Side-chain substitutions in a minibinder against a TonB C-terminal domain-containing protein

Our target is a TonB C-terminal domain-containing protein from a Gemmatimonadales bacterium: MGPGSGRGAGEGGAIRPPELRDLAFPFDNPPKELRGASLDVTFWVRMDGRVERYRVQPQITDRGYARKFDEVIRAFRFTPARAPDGSRIAGTTTVTFTLPGKRSS

We start from this 91-residue minibinder: NDKKLSKKVRRLLREKVRALVRAVREGKSPEEVKAIAREIIRLILENELYGSAMFYVQILMNQLLQSNNREKMLRLAERAEKKVEEYLAKQ

Predicted complex (target, then binder):
């Protein structure tokens, strides 16, 4: 613990989940039924910050778009989860976003 | 070729993300901070800002809406401000 810091006194802290790093690629225009849809994507993130697997709700049933979505999603990069001692571990996080194409009046 | 962003939208986006960071730093209530985050999302969606930069900002704002941790909310707000400034510098 450095001078002027009291933060170290409570290091029984929880696991720090993965956090999304910057995005390189946008999503393509979704099919009509998914335009402006809000999606919850749960990521299983490896210790190196790469996507191991994911689950999307609601499910994407359009096969062509699901393929495009998969390509973008697997390009996401995260900071790894951190154990209470600060070491990198695999972890999960859920990200919410709205797909392109929605217009608000 | 990318669409040009109007001066009004550029100004509002910059103003709101700066207000967001300020609100967190000044210790405003979570509800006050989240109201600003919702305004930023609204601006992004209403103006169809679908490039990767603003999509990332949208994600950060949604994560802020799901948090009650002031330190996490500050990190998210500061990342959003940085990304918005970078985005606007390229416009």
């Amino acid at each position: 613990m450095g001078p002027g810091s009291g933060r170290g006194a409570g290091e029984g802290g929880a696991i720090r989940p993965p956090e999304l790093r910057d995005l390189a690629f946008p999503f393509d225009n979704p099919p009509k039924e998914l335009r402006g849809a809000s999606l919850d994507v749960t990521f299983w993130v490896r210790m190196d910050g790469r996507v191991e697997r994911y689950r999307v709700q609601p499910q994407i049933t359009d096969r062509g778009y699901a393929r495009k979505f998969d390509e973008v999603i697997r390009a996401f990069r995260f900071t790894p989860a951190r154990a209470p001692d600060g070491s990198r571990i695999a972890g999960t996080t859920t990200v919410t976003f709205t797909l392109p194409g929605k217009r608000s009046s | 070729n990318d669409k040009k962003l109007s001066k009004k939208v550029r100004r509002l986006l910059r103003e709101k993300v700066r207000a967001l960071v300020r609100a967190v730093r000044e210790g405003k209530s979570p509800e006050e901070v989240k109201a600003i985050a919702r305004e930023i999302i609204r601006l992004i969606l209403e103006n169809e800002l679908y490039g990767s930069a603003m999509f990332y900002v949208q994600i950060l704002m949604n994560q802020l809406l799901q948090s009650n941790n002031r330190e996490k909310m500050l990190r998210l707000a500061e990342r959003a401000e940085k990304k918005v400034e970078e985005y606007l510098a390229k416009q």

None of these binders has been made or tested, so every structure and binding effect is a prediction.

We begin with Phe55Tyr/Arg75Lys. In the starting binder, our first reference, Phe55 rests against target Phe27 and Phe97, while Arg75 forms a salt bridge with target Glu19. With this pair, the binder is expected to bind far less tightly. No reliable complex emerges, so we can only suspect a hydroxyl misplaced among hydrophobic rings, or a weakened salt bridge.

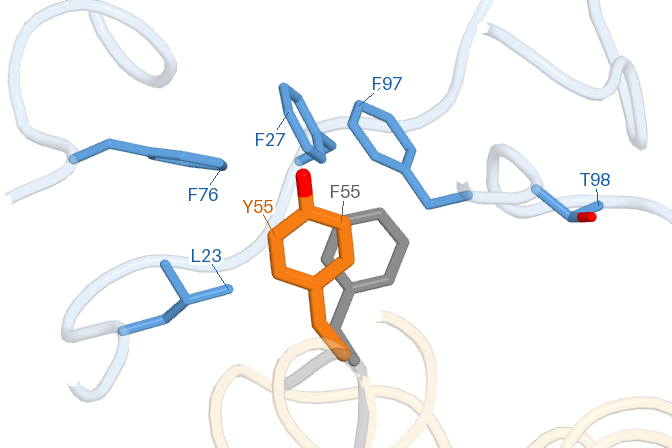
Phe55Tyr overlaid on the reference pose, with the old side chain gray, the new one orange and target residues, including Phe27 and Phe97, blue. Here and below, any dashes link polar atoms that lie close in one sampled model; the discussion ignores those that don't recur across predictions.

Now take Gln58Met/Ile59Thr. Binder Gln58 hydrogen-bonds to target Thr98, and Ile59 nestles among target Leu20, Phe76, Val95 and Phe97. Predicted binding is severely impaired. The binder's placement is uncertain, but methionine cannot reproduce glutamine's hydrogen bonds, and threonine is probably too small and polar for that cluster.

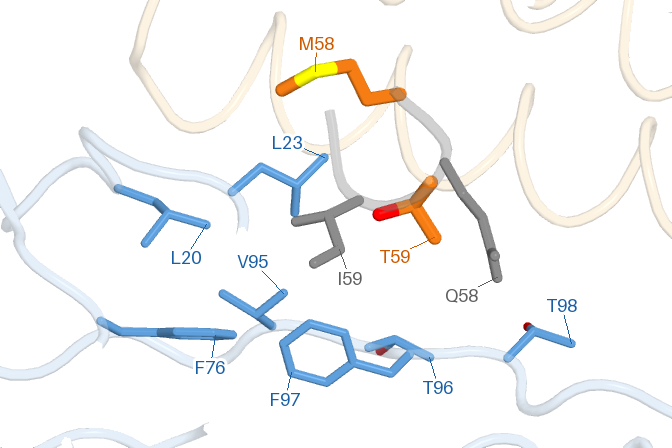
Gln58Met/Ile59Thr with target Leu20, Phe76, Val95, Phe97 and Thr98.

Tyr50Gln/Phe55Tyr alters the binder's Phe55 again, along with a loop tyrosine that lies against target Pro100 and Gly101. The modelled association is much weaker than in the reference. The binder shifts, Gln50 finds no lasting partner, and Tyr55 leaves target Phe97 and hydrogen-bonds to the Thr98 backbone. That bond probably cannot repay the lost packing.

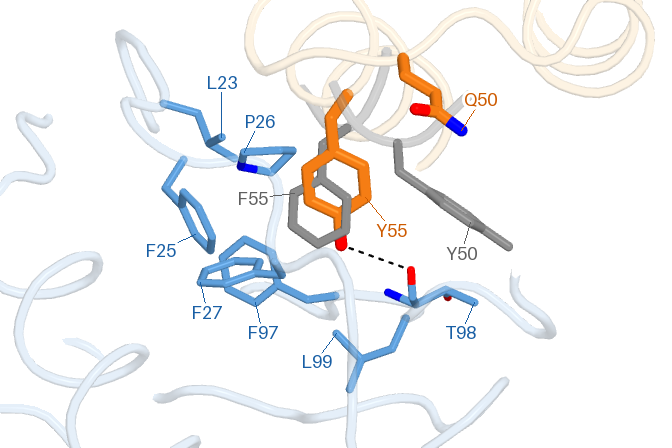
Tyr50Gln/Phe55Tyr with target Leu23, Phe27, Phe97 and Thr98.

In Glu46Ile/Phe55Ala/Asn62Gly, we replace a glutamate that grazes the target's tail, the Phe55 ring, and an asparagine bonded to the backbone of target Thr96. This mutant is expected to bind far less tightly. Its contacts cannot be assigned, though stripping two interface side chains from the binder's third helix is a plausible cause.

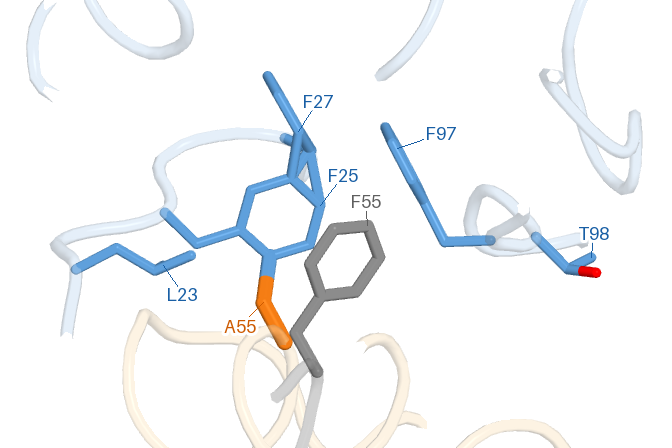
Phe55Ala with target Leu23, Phe27 and Phe97.

Next comes Tyr50Ala/Glu71Lys/Arg79Ala. Binder Tyr50 covers target Pro100, Glu71 has no regular partner, and Arg79 pairs with target Glu19. Computed binding is badly impaired. There is no trustworthy pose, but alanine can supply neither ring packing nor a salt bridge, and either loss may matter.

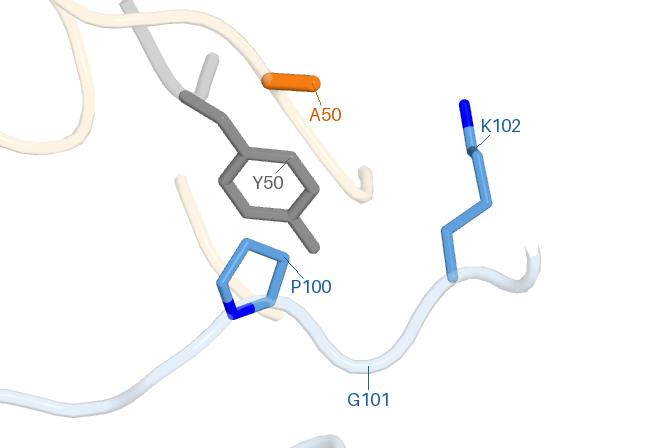
Tyr50Ala with target Pro100, Gly101 and Lys102.

Gln66Arg/Asn69Asp/Lys72Tyr changes three binder residues that make no consistent contact with the target. Here the predicted association is stronger than in the reference. Arg66 now reaches target Thr94, Tyr72 lies against target Glu19, and the unchanged Gln63 meets target Val95, while Asp69 stays free. A broader interface probably helps, although we cannot credit any one substitution. This mutant becomes the reference.

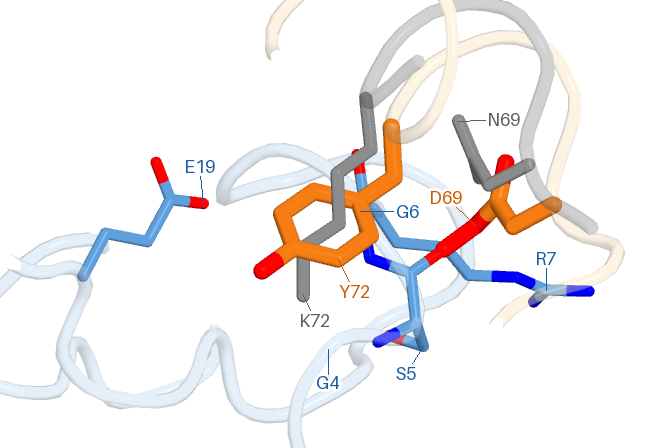
Asn69Asp/Lys72Tyr with target Gly6, Arg7 and Glu19.

On that background, Asn62Asp/Arg75Lys alters the binder's links to target Thr96 and Glu19. The binder is expected to hold on far less tightly. Asp62 loses the backbone hydrogen bond, perhaps because it lacks asparagine's donor group. Lys75 loses the salt bridge yet stays near target Arg16, presumably leaving repulsion without compensation.

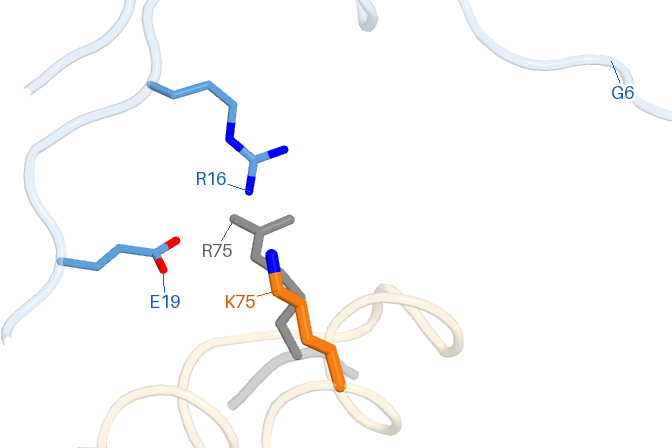
Arg75Lys with target Arg16 and Glu19.

Consider Leu45Ile/Glu71Gly/Arg75Tyr. Binder Leu45 touches target Thr98, Glu71 is unengaged, and Arg75 pairs with target Glu19. Predicted binding is greatly impaired. Ile45 keeps its contact, but Tyr75 offers a hydrogen bond in place of the salt bridge, and other contacts come and go. The lost charge pair may be responsible, or glycine may loosen the fourth helix.

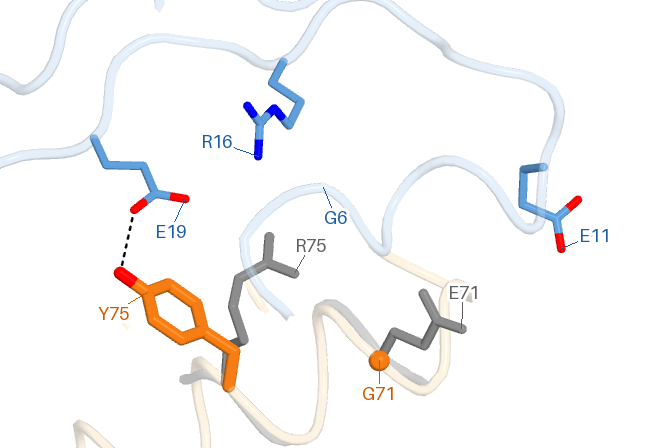
Glu71Gly/Arg75Tyr with target Glu11, Arg16 and Glu19.

Leu45Ala/Gln58Asp replaces two binder residues that meet at target Thr98. The computed association is far weaker than in the reference. We get no dependable structure, but both new side chains are shorter and may fail to reach the target strand.

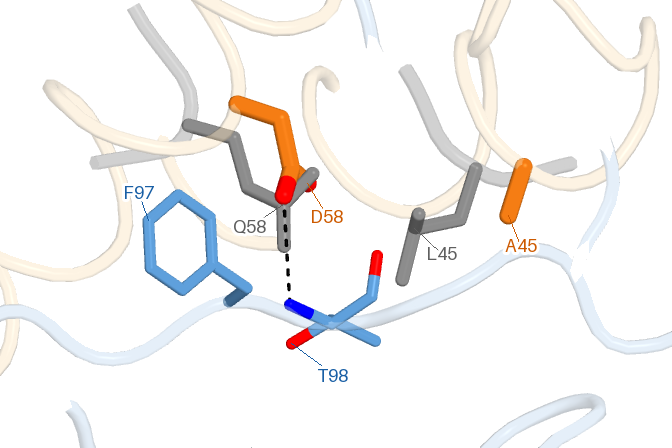
Leu45Ala/Gln58Asp with target Phe97 and Thr98.

In Asn62Leu/Lys83Tyr, the outgoing asparagine bonds to target Thr96, and the lysine forms a salt bridge with target Asp22. The mutant is expected to bind much less tightly. Its pose is unresolved, but leucine's side chain cannot hydrogen-bond and tyrosine has no positive charge, so both links are probably lost.

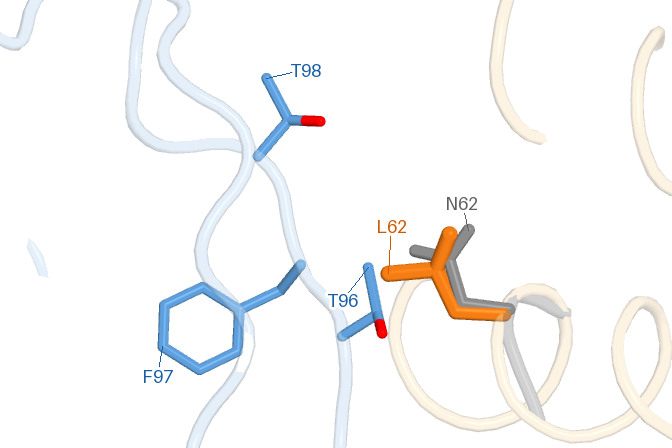
Asn62Leu overlaid on the reference pose, with target Thr96, Phe97 and Thr98.

Gln58Met/Asp69Tyr changes the glutamine that grips the backbone of target Thr98, plus a binder loop residue with no partner. Modelled binding is sharply impaired. Met58 only brushes target Thr98 and Tyr69 stays unengaged, which suggests that the glutamine's hydrogen bond and packing are missed.

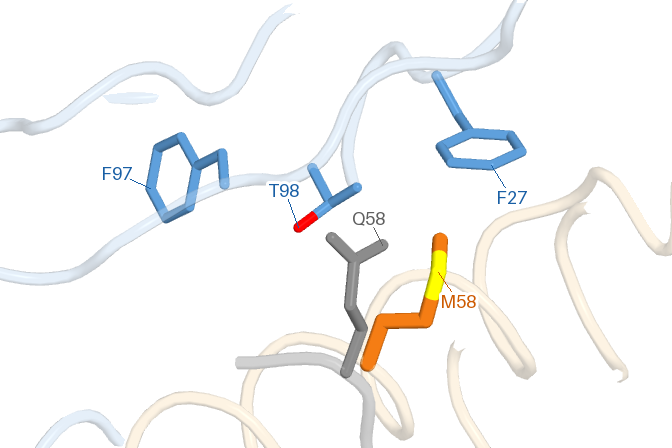
Gln58Met with target Phe27, Phe97 and Thr98.

Gln58Met/Asp69Asn replaces the same two residues, this time restoring the loop's original asparagine. The predicted association is again far weaker than in the reference. Met58 hardly reaches the strand, and Asn69 has no steady contact. Methionine is never tested alone, but as the shared substitution it is the likelier cause.

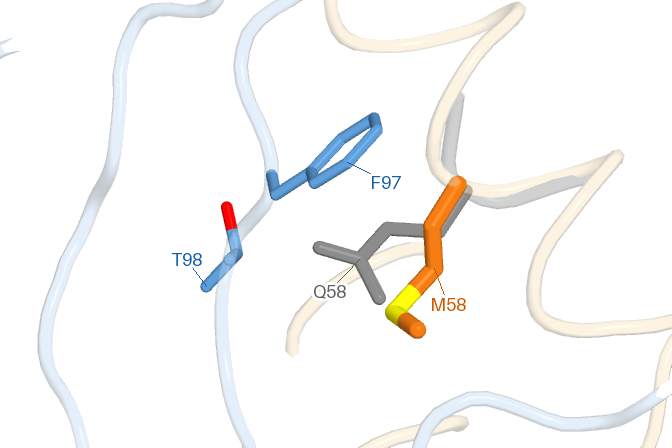
Gln58Met with target Phe97 and Thr98.

We turn to Tyr50Phe/Leu64Val. Binder Tyr50 touches target Pro100 and hydrogen-bonds to the Gly101 backbone, while Leu64 has no steady target contact. With these substitutions, the binder is expected to bind more tightly. Phe50 gives up the hydrogen bond but covers target Leu99 and Pro100, and binder Glu48 gains a salt bridge to target Arg103. A plain ring may suit this nonpolar patch better, though Val64, still off the interface, could contribute indirectly. Both substitutions enter the reference.

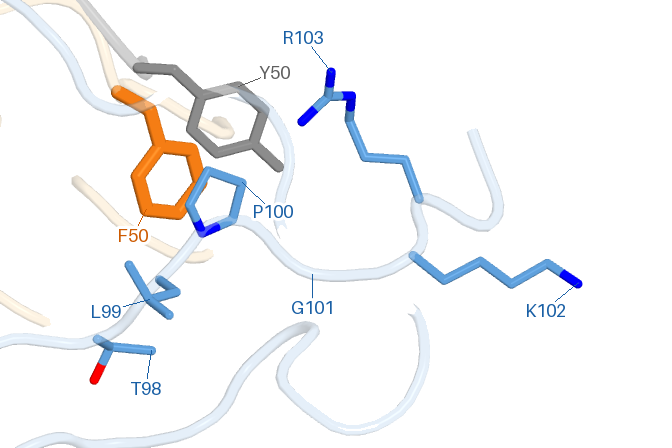
Tyr50Phe with target Leu99, Pro100, Gly101 and Arg103.

Tyr72Phe/Arg75Lys exchanges two binder residues that engage target Glu19. Predicted binding is heavily impaired. The binder shifts, Phe72 moves to target Pro17, and Lys75 makes no salt bridge. Keeping the charge is apparently insufficient, perhaps because lysine lacks arginine's reach and forked hydrogen-bonding group, although the missing hydroxyl may also count.

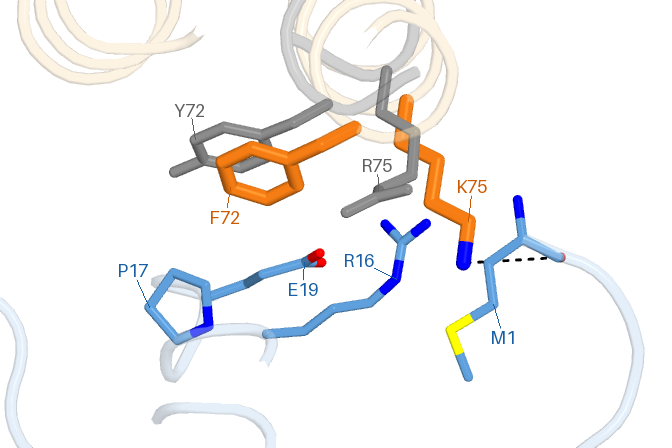
Tyr72Phe/Arg75Lys with target Arg16, Pro17 and Glu19.

Back in the binder's loop, Glu48Pro/Phe50Trp replaces the partner of target Arg103 and the ring on target Leu99 and Pro100. The modelled association is weaker than in the reference. Pro48 still touches that arginine but cannot form a salt bridge, and Trp50 makes no lasting contact, possibly because it is too bulky to settle there.

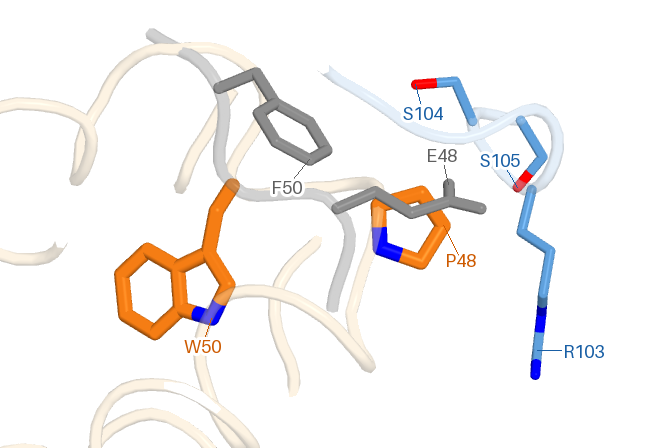
Glu48Pro/Phe50Trp, with the reference binder overlaid on the new pose, beside target Arg103, Ser104 and Ser105.

Leu45Arg/Phe50Lys puts positive charges where the binder touches target Thr98, Leu99 and Pro100. This mutant is expected to bind far less tightly. Arg45 only grazes the target, Lys50 disengages, and binder Glu48 loses its salt bridge. Charged groups seem poorly suited to this uncharged stretch.

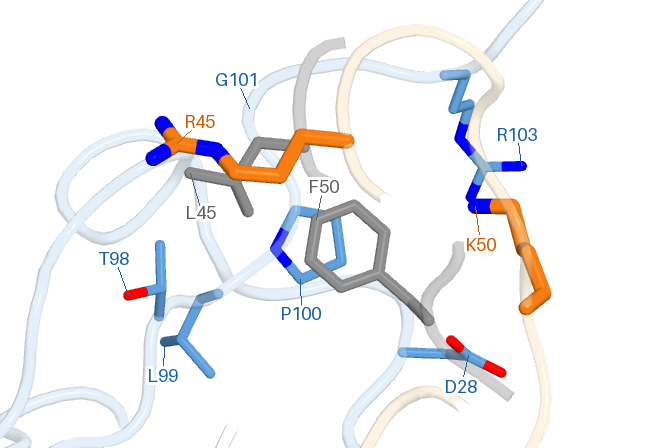
Leu45Arg/Phe50Lys with target Thr98, Leu99, Pro100 and Arg103.

In Phe50Leu/Asp69His/Arg79His, we change that same ring, an aspartate now skimming target Gly8, and an arginine paired with target Glu19. Computed binding is strongly impaired. Leu50 leaves its patch, neither histidine engages, and binder Glu48 lets go of target Arg103. These losses apparently outweigh new links from Arg66 to target Asp40 and Thr96.

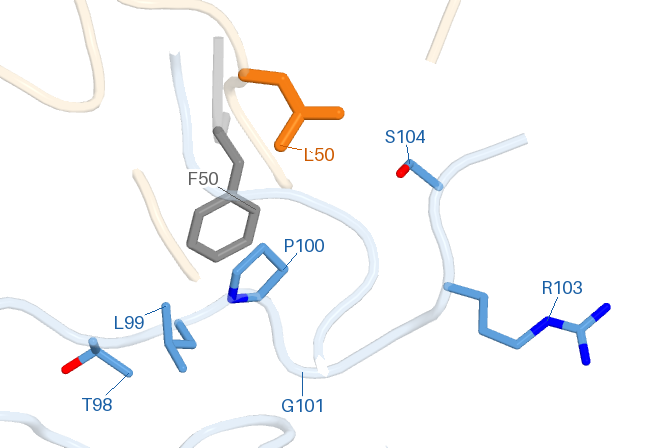
Phe50Leu with target Leu99, Pro100, Arg103 and Ser104.

Phe55Met/Glu71Ala replaces the binder ring lying against target Leu23, Phe27 and Phe97, together with an unengaged glutamate. The predicted association is stronger than in the reference. Met55 keeps both aromatic partners, binder Tyr56 gains a hydrogen bond to the backbone of target Arg21, and binder Arg79 adds packing against target Glu19. Flexible, nonpolar methionine may let the helix seat better, while Ala71, which has no steady target contact, may stabilize its own helix. We keep both.

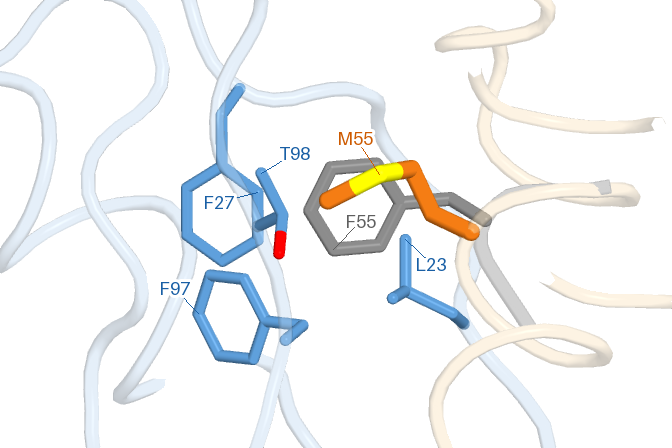
Phe55Met with target Leu23, Phe27 and Phe97.

The best design therefore carries Tyr50Phe/Phe55Met/Leu64Val/Gln66Arg/Asn69Asp/Glu71Ala/Lys72Tyr and is predicted to bind far more tightly than the start. Here is its sequence: NDKKLSKKVRRLLREKVRALVRAVREGKSPEEVKAIAREIIRLILENELFGSAMMYVQILMNQVLRSNDRAYMLRLAERAEKKVEEYLAKQ

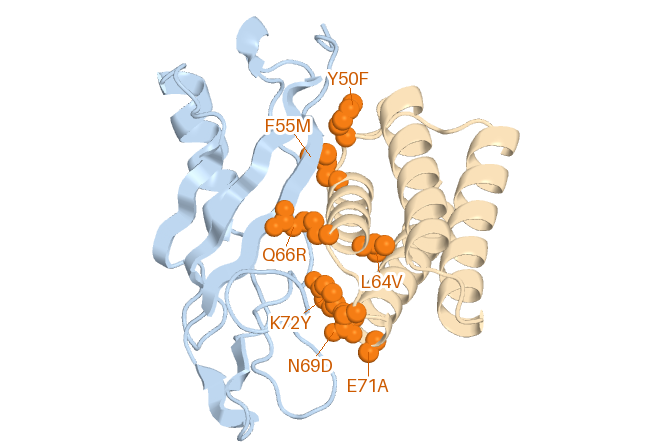
The final complex, with the target pale blue, the binder pale orange and side chains that differ from the start as orange spheres.

So what does this target want? Because substitutions always come in groups here, the preferences at single positions are inferences. The predictions favor a hydrophobic center on the binder's third helix, with Met55 against target Phe27 and Phe97, and Ile59 against target Leu20, Val95 and Phe97. Beside it, they favor the amides of binder Gln58 and Asn62, which hydrogen-bond to the target strand's backbone at Thr98 and Thr96. Binder Ser52 and Tyr56 hold the target loop from Leu20 to Pro26, though neither is ever varied.

Around that center, the predictions favor binder Phe50 on target Leu99 and Pro100, a nonpolar Leu45 on target Thr98, and the added contacts of binder Arg66 and Tyr72. They also favor positive side chains facing the target's acids, with Arg75 and Arg79 at target Glu19 and Lys83 at target Asp22. They disfavor mutants that put tyrosine or alanine at binder position 55, threonine at 59, or tryptophan or a nonaromatic residue at 50, as well as those that replace either amide or give up Arg75, even for lysine.